# A minibinder against a Streptomyces phytase family protein

The target is a Streptomyces protein of the esterase-like activity of phytase family, possibly a single domain of it. The site consists of an exposed strand and its surrounding loops, and the first strand of the 86-residue minibinder pairs with it backbone to backbone.

Target sequence: MIRIQRYTGEPGGAYTPDAQYAYLAGDGMNLVELVALDDEGGLLALEREYTAGLGTSVRVVQLSLAGARDVSGVDSLYGLPAADFADDTPVLDLAACPDGGPGVVATPGSNSRNPLLDNAEGMAVGKEWTSGEYKGWRPLYLISDDNGSGDQITRLYSLAVRLKP

Starting binder: GLLPHPPGVLDLDPNGWVTYYQYIPASVSAERIRRRASEQAGVPVEDITVVLADDDDDDDDDRRRLVTVRWRADRLQPLMLIFDDD

This is the structural model for those sequences.
Amino acid sequence: MIRIQRYTGEPGGAYTPDAQYAYLAGDGMNLVELVALDDEGGLLALEREYTAGLGTSVRVVQLSLAGARDVSGVDSLYGLPAADFADDTPVLDLAACPDGGPGVVATPGSNSRNPLLDNAEGMAVGKEWTSGEYKGWRPLYLISDDNGSGDQITRLYSLAVRLKP
Amino acid sequence: GLLPHPPGVLDLDPNGWVTYYQYIPASVSAERIRRRASEQAGVPVEDITVVLADDDDDDDDDRRRLVTVRWRADRLQPLMLIFDDD
Repeated sequence: MIRIQRYTGEPGGAYTPDAQYAYLAGDGMNLVELVALDDEGGLLALEREYTAGLGTSVRVVQLSLAGARDVSGVDSLYGLPAADFADDTPVLDLAACPDGGPGVVATPGSNSRNPLLDNAEGMAVGKEWTSGEYKGWRPLYLISDDNGSGDQITRLYSLAVRLKP
Repeated sequence: GLLPHPPGVLDLDPNGWVTYYQYIPASVSAERIRRRASEQAGVPVEDITVVLADDDDDDDDDRRRLVTVRWRADRLQPLMLIFDDD
């Protein structure tokens, strides 16, 4: 479980803490990256887990803080009801995505279930498309800079996702 | 929740080649792919290589095929090739 500290201020000015929210990461998952979707508490969370012998697990979850409790004065998050936590909705599990096909090189040390899987460490989200075949979808980019074997291949995943309004 | 589309994948190798893999509707020509990649990557069309995977013949307009696009670059940039219906 994770505390998210909110800060408020003016651009270029000092920011002060004003509220803190709780978020439950997936079982065994660690929060790696957090990206704002709006000014109203919408976020995307990049979660990662590594288990020796089993490899890497990577997911993206959509969070909403709008209905969550301010836990600034709460010493322990244990025992809080689920309604006090940030709302979360799974967006993707990279291991469940189709593989890249015959030309795509498996990541060294990756999860054998999906050769695309790597230690994704960065995430960016683009603006929602307003026209065309992906109207209402948003581009989502994940990037890995893992080169633990010395192959020195940098990989970026380009996905189209549909987010909860 | 909605499921993700199949991922596109960009790889930058140590020799300065970017290779992009995406499943694209089989009806889209290599010329359209090259032009769209040129626009997004900012690379002249003549410097872009496109390879279309051979696949089983299929009457289905929905089918997609793997496309490989390569060009020289010194860094990755976010890229996704989008094609509107005609």

All structures and binding changes here are computational predictions, not observations. Each round makes replacements in the parent sequence, the best design so far. Residues numbered above 86 belong to the target, and lower numbers to the binder unless marked otherwise.

## The paired strands

In round 1, the grip of the P6→V/V9→P/P78→R variant is predicted to loosen sharply. In the parent, P6 rests on P98, V9 on R155 and Y157, and P78 on Y141. The variant cannot be placed reliably, so its contacts are unknown. A proline midway along the pairing strand may distort it.

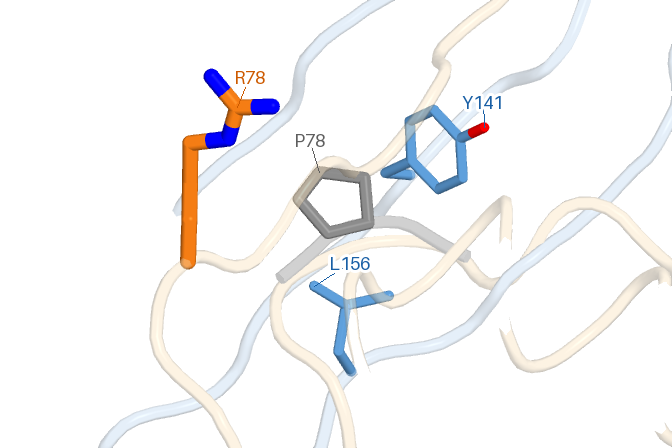
P78→R near target Y141 and L156, with the variant laid onto the earlier pose (old side chain gray, new orange, target blue). In every panel, a dashed line is a polar contact in that particular model; the text counts only contacts that most of the models share.

In round 2, L2→R/H5→K/P7→I is predicted to be beneficial, and it becomes the parent sequence. P7 lies against C97 and L159, whereas I7 meets Y134, S158, L159 and A160 and forms a backbone hydrogen bond with S158. K5 keeps the Y134 contact, adds W137 and bonds to the A160 backbone. R2 reaches R162, where L2 only grazes the target. Longer strand pairing plausibly explains the gain, since isoleucine has the backbone NH that proline lacks, but no replacement is tested alone.

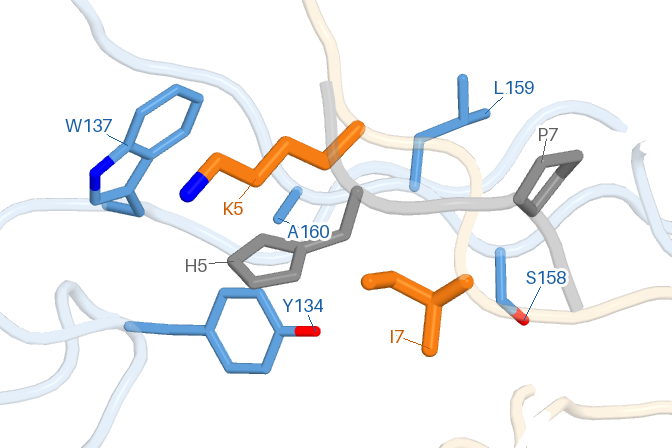
P7→I and H5→K near target Y134, W137 and S158 to A160, with the old binder laid onto the new pose.

Round 3 flags R2→E/P4→A/L12→R as probably indistinguishable from the parent in predicted binding, so the parent stays. A4 sits on L92 as P4 does, and R12 preserves the backbone bond to T154, which needs no particular side chain. E2 gives up R162, while L3 gains a backbone bond there.

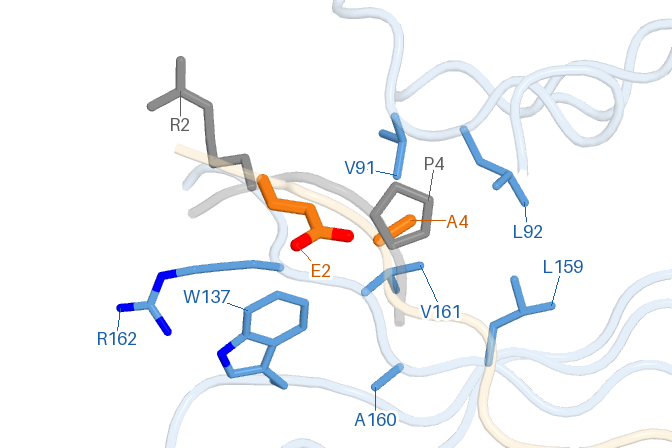
P4→A and R2→E near target V91, L92, W137 and L159 to R162.

## The target loop from P98 to V104

In round 4, P4→A/P6→L/Y21→R likely makes a tighter binder, by the prediction, and is carried forward. P6 only brushes the target in the parent. L6 nestles among P98, P102, L116, Y157 and L159, and its backbone bonds to D99. A4 stays on L92, and position 21 is peripheral before and after. Burying leucine in this largely nonpolar pocket is the likeliest cause, though the replacements are not separated.

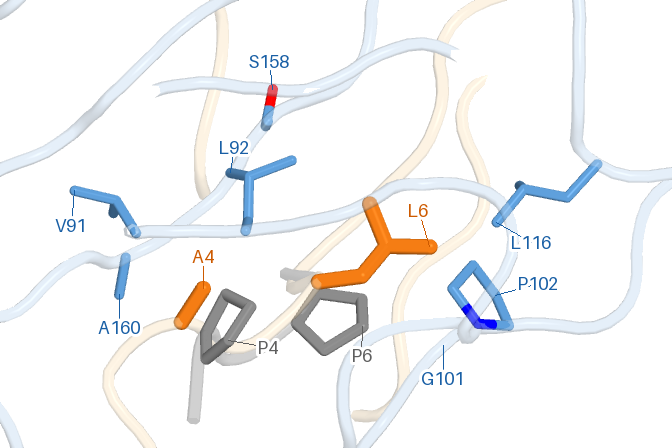
P6→L and P4→A near target V91, L92, P102, L116 and S158.

Versus the parent, round 5's L6→A/L76→M/L79→M is predicted to bind worse and is dropped. A6 keeps the D99 bond but reaches only P98 and G101, suggesting that a methyl group underfills the pocket. M76 loses the packing against T154, R155 and L156, and M79 loses the backbone bond to S158, so all three may contribute.

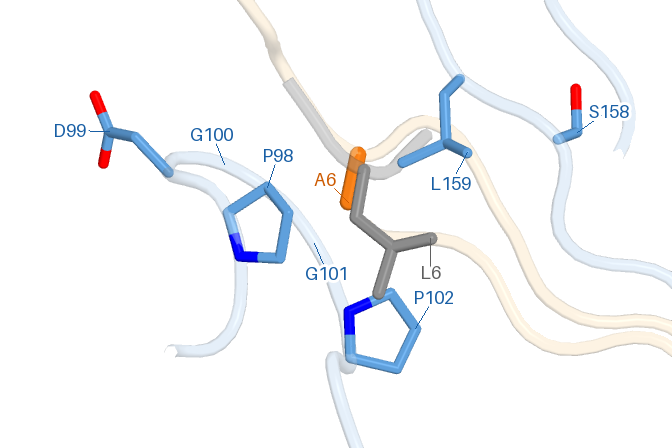
L6→A near target P98 to P102, S158 and L159.

In round 6, the modelled grip of L6→F/P14→E/L79→H loosens, and the parent stands. F6 contacts only G101 and L159 and lacks the D99 bond, perhaps because a rigid ring fits the pocket poorly. E14 trades proline's packing on G150 and D151 for glancing contacts. H79 retains the bond to S158.

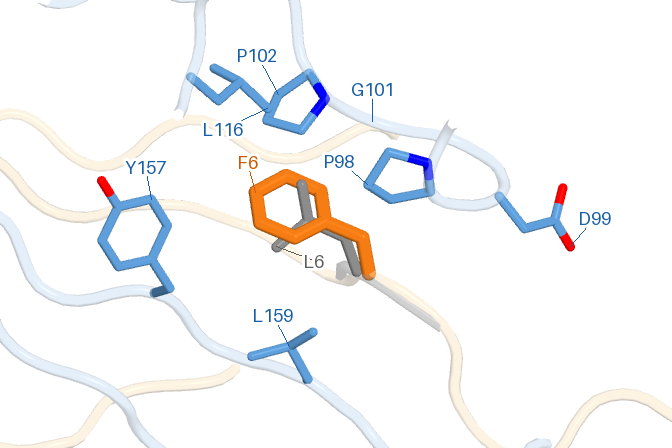
L6→F near target P98, D99, P102, L116, Y157 and L159.

## The strand backbone and flanking loops

In round 7, K5→I/G8→N/I82→V is computed to be neutral and is not kept. I5 moves from Y134 to W137 with its A160 backbone bond intact. N8 retains glycine's backbone bond to S158 and adds another hydrogen bond to that residue, while the shorter V82 loses Y134. Small gains and losses may cancel.

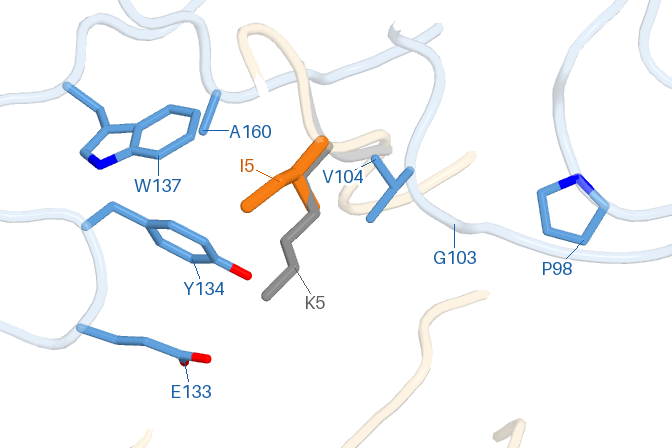
K5→I near target E133, Y134, W137 and A160.

Round 8 flags A4→V/G8→P/P14→K as probably far looser than the parent, according to the model, and it is discarded. With no trustworthy pose, the fate of A4's contact with L92 and P14's with G150 and D151 is unknown. P8 is the main suspect: glycine and asparagine both pair with S158, and proline has no NH to donate.

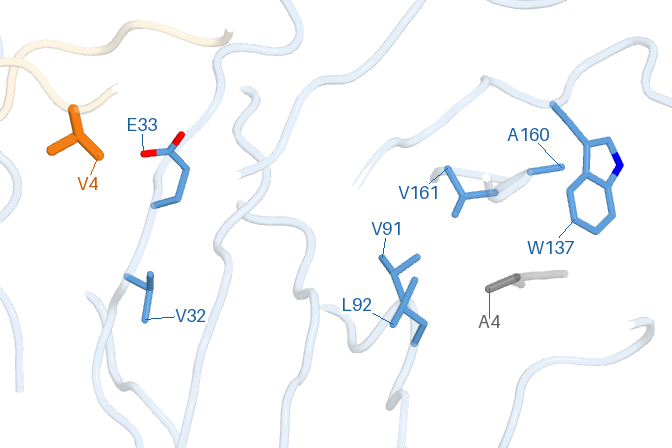
A4→V near target V91, L92, W137, A160 and V161, with the variant laid onto the earlier pose.

In round 9, L6→H/L66→I/L76→H likely makes a looser binder in the model, leaving the parent in place. H6 skims the pocket that leucine fills and loses the D99 bond. I66 leaves P102, and H76 only grazes T154 and L156. Polar rings seem poor substitutes for leucine at these packed positions.

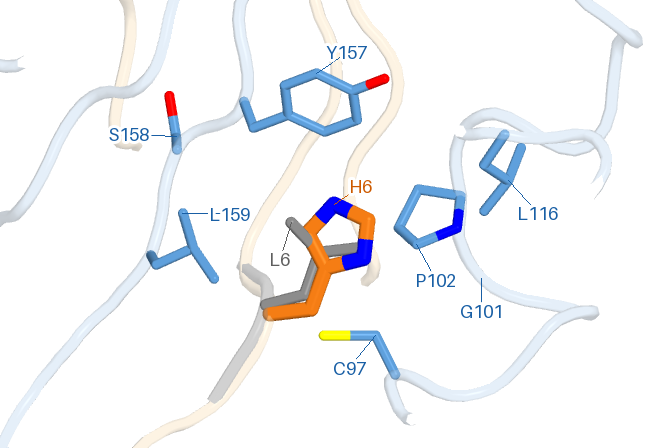
L6→H near target C97, P102, L116 and Y157 to L159.

Versus the parent, round 10's R2→Q/L66→M/P78→I is expected to bind equally well and is not adopted. Position 2 switches from D99 to W137, M66 makes lighter contact with P102, and I78 rests on Y141 as proline does. These outer positions appear to allow some variation.

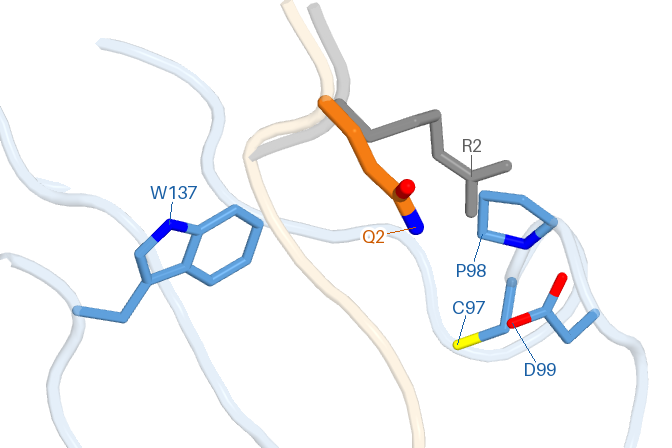
R2→Q near target C97, P98, D99 and W137.

## Side chains along the first strand

In round 11, the grip of L6→E/R21→Y/L79→E is predicted to loosen greatly, so the parent is retained. E6 loses leucine's packing and the D99 bond, plausibly because a carboxylate is costly to bury in a nonpolar pocket beside an aspartate. E79 loses the S158 bond. Y21 gains a contact with V104, which does not rescue the variant.

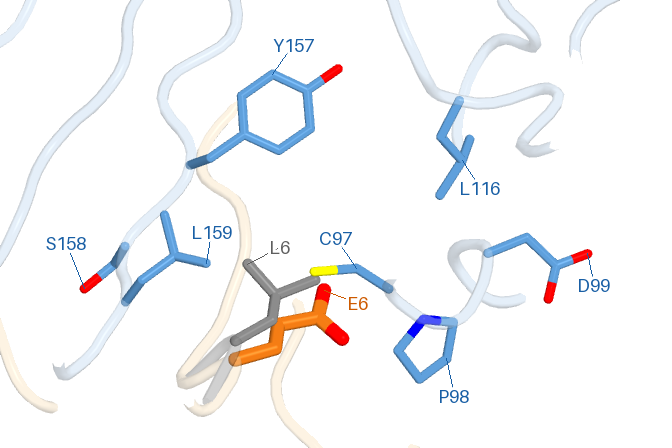
L6→E near target C97 to D99, L116 and Y157 to L159.

In round 12, A4→Q/V9→A/P14→Y is computed to be strongly detrimental and is set aside. The binder shifts position: Q4 leaves L92 and brushes target Y7, A9 leaves R155 and brushes target L31, and Y14 holds no lasting contact. L6 also loses P98. The contacts do not reveal which replacement causes the shift.

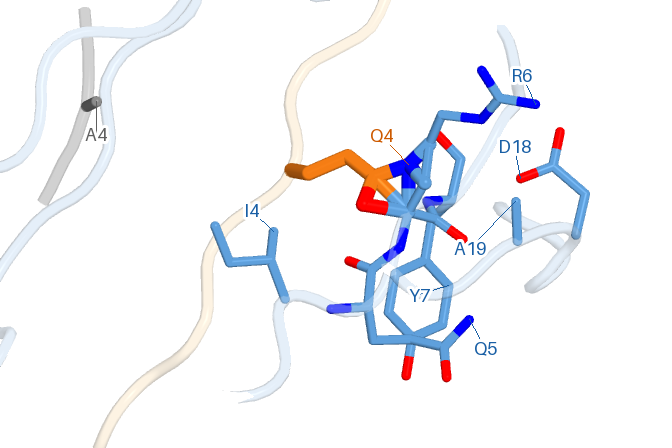
A4→Q near target I4 to Y7, D18 and A19, with the old binder laid onto the new pose.

Round 13 flags L3→I/L6→M/P14→F as probably level with the parent in predicted affinity, and the parent stays. M6 lacks the D99 bond but keeps P102, L116, Y157 and L159, suggesting that a flexible nonpolar chain can stand in for leucine. I3 keeps the R162 backbone bond and adds V91. F14 moves from G150 and D151 to Q152, gaining a backbone bond.

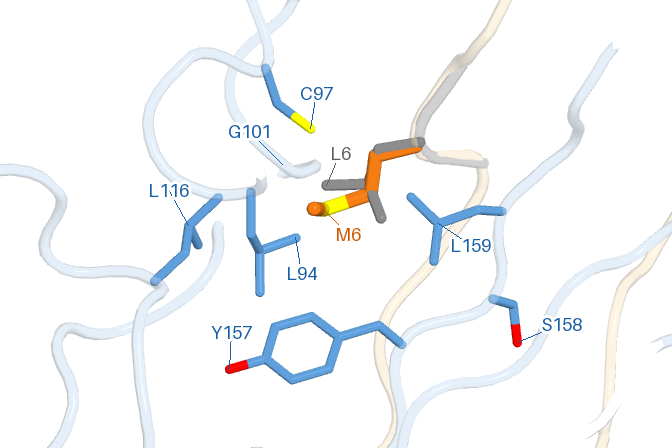
L6→M near target L94, C97, G101, L116 and Y157 to L159.

In round 14, L3→K/A4→S/L6→Q likely makes a looser binder, as modelled, and is not taken up. K3 and S4 preserve the contacts with R162 and L92. Q6 hydrogen-bonds to the P98 backbone and packs there, but gives up the rest of the pocket, and Y23 loses G101 and P102. Glutamine is close to methionine in size, so polarity is a plausible cause.

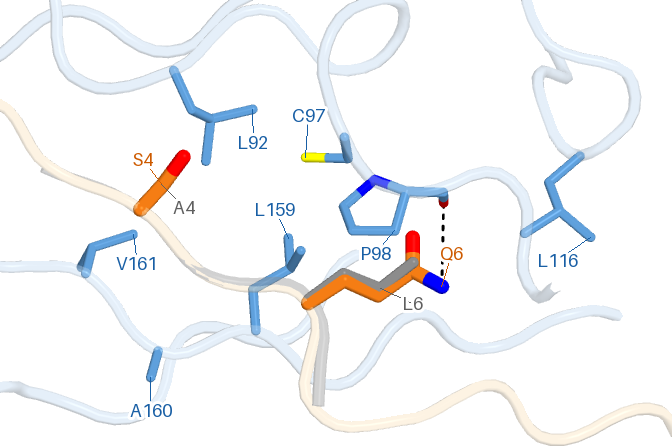
L6→Q and A4→S near target L92, P98, L116 and L159 to V161.

Versus the parent, round 15's V9→L/Q22→E/D84→P is predicted to bind about as well and is not carried forward. L9 extends valine's R155 contact to P102, V104, L116 and Y157, while position 22 remains marginal. P84 loses aspartate's packing on G132 and its hydrogen bond to the E133 backbone, which may offset the added burial.

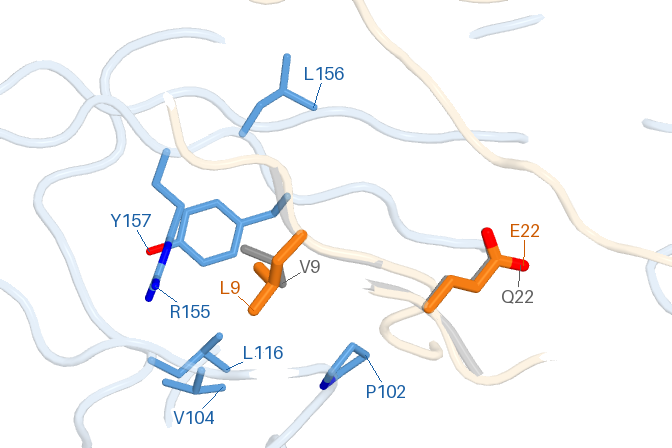
V9→L and Q22→E near target P102, V104, L116 and R155 to Y157.

## The whole complex

The best design comes from round 4 and carries L2→R/P4→A/H5→K/P6→L/P7→I/Y21→R. Its interface is confidently modelled, and it is predicted to bind better than the start.

Final binder: GRLAKLIGVLDLDPNGWVTYRQYIPASVSAERIRRRASEQAGVPVEDITVVLADDDDDDDDDRRRLVTVRWRADRLQPLMLIFDDD

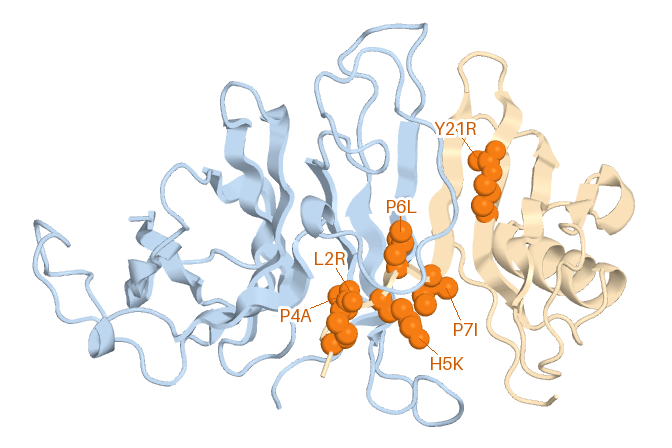
The final complex, with the target pale blue, the binder pale orange and side chains that differ from the start as orange spheres.

## What the target wants

The predictions favor a long paired strand, with binder positions 3, 5, 7, 8, 10 and 12 bonding to the backbone of target R162, A160, S158, L156 and T154. They favor leucine or methionine at position 6, in the pocket lined by P102, L116, Y157 and L159, and isoleucine at 7 against Y134 and L159. Alanine or proline suits position 4, and valine or leucine suits 9.

Around the strand, the best model uses nonpolar L76 against T154 to L156 and M80 against W129 and Y141, with salt bridges from D11 to R155 and R64 to E133. Positions 2, 5 and 12 appear tolerant.

With the caveat that replacements always come in groups, the predictions argue against proline at 6 to 9, against tiny, aromatic, polar or charged side chains at 6, and against losing the packing of L76.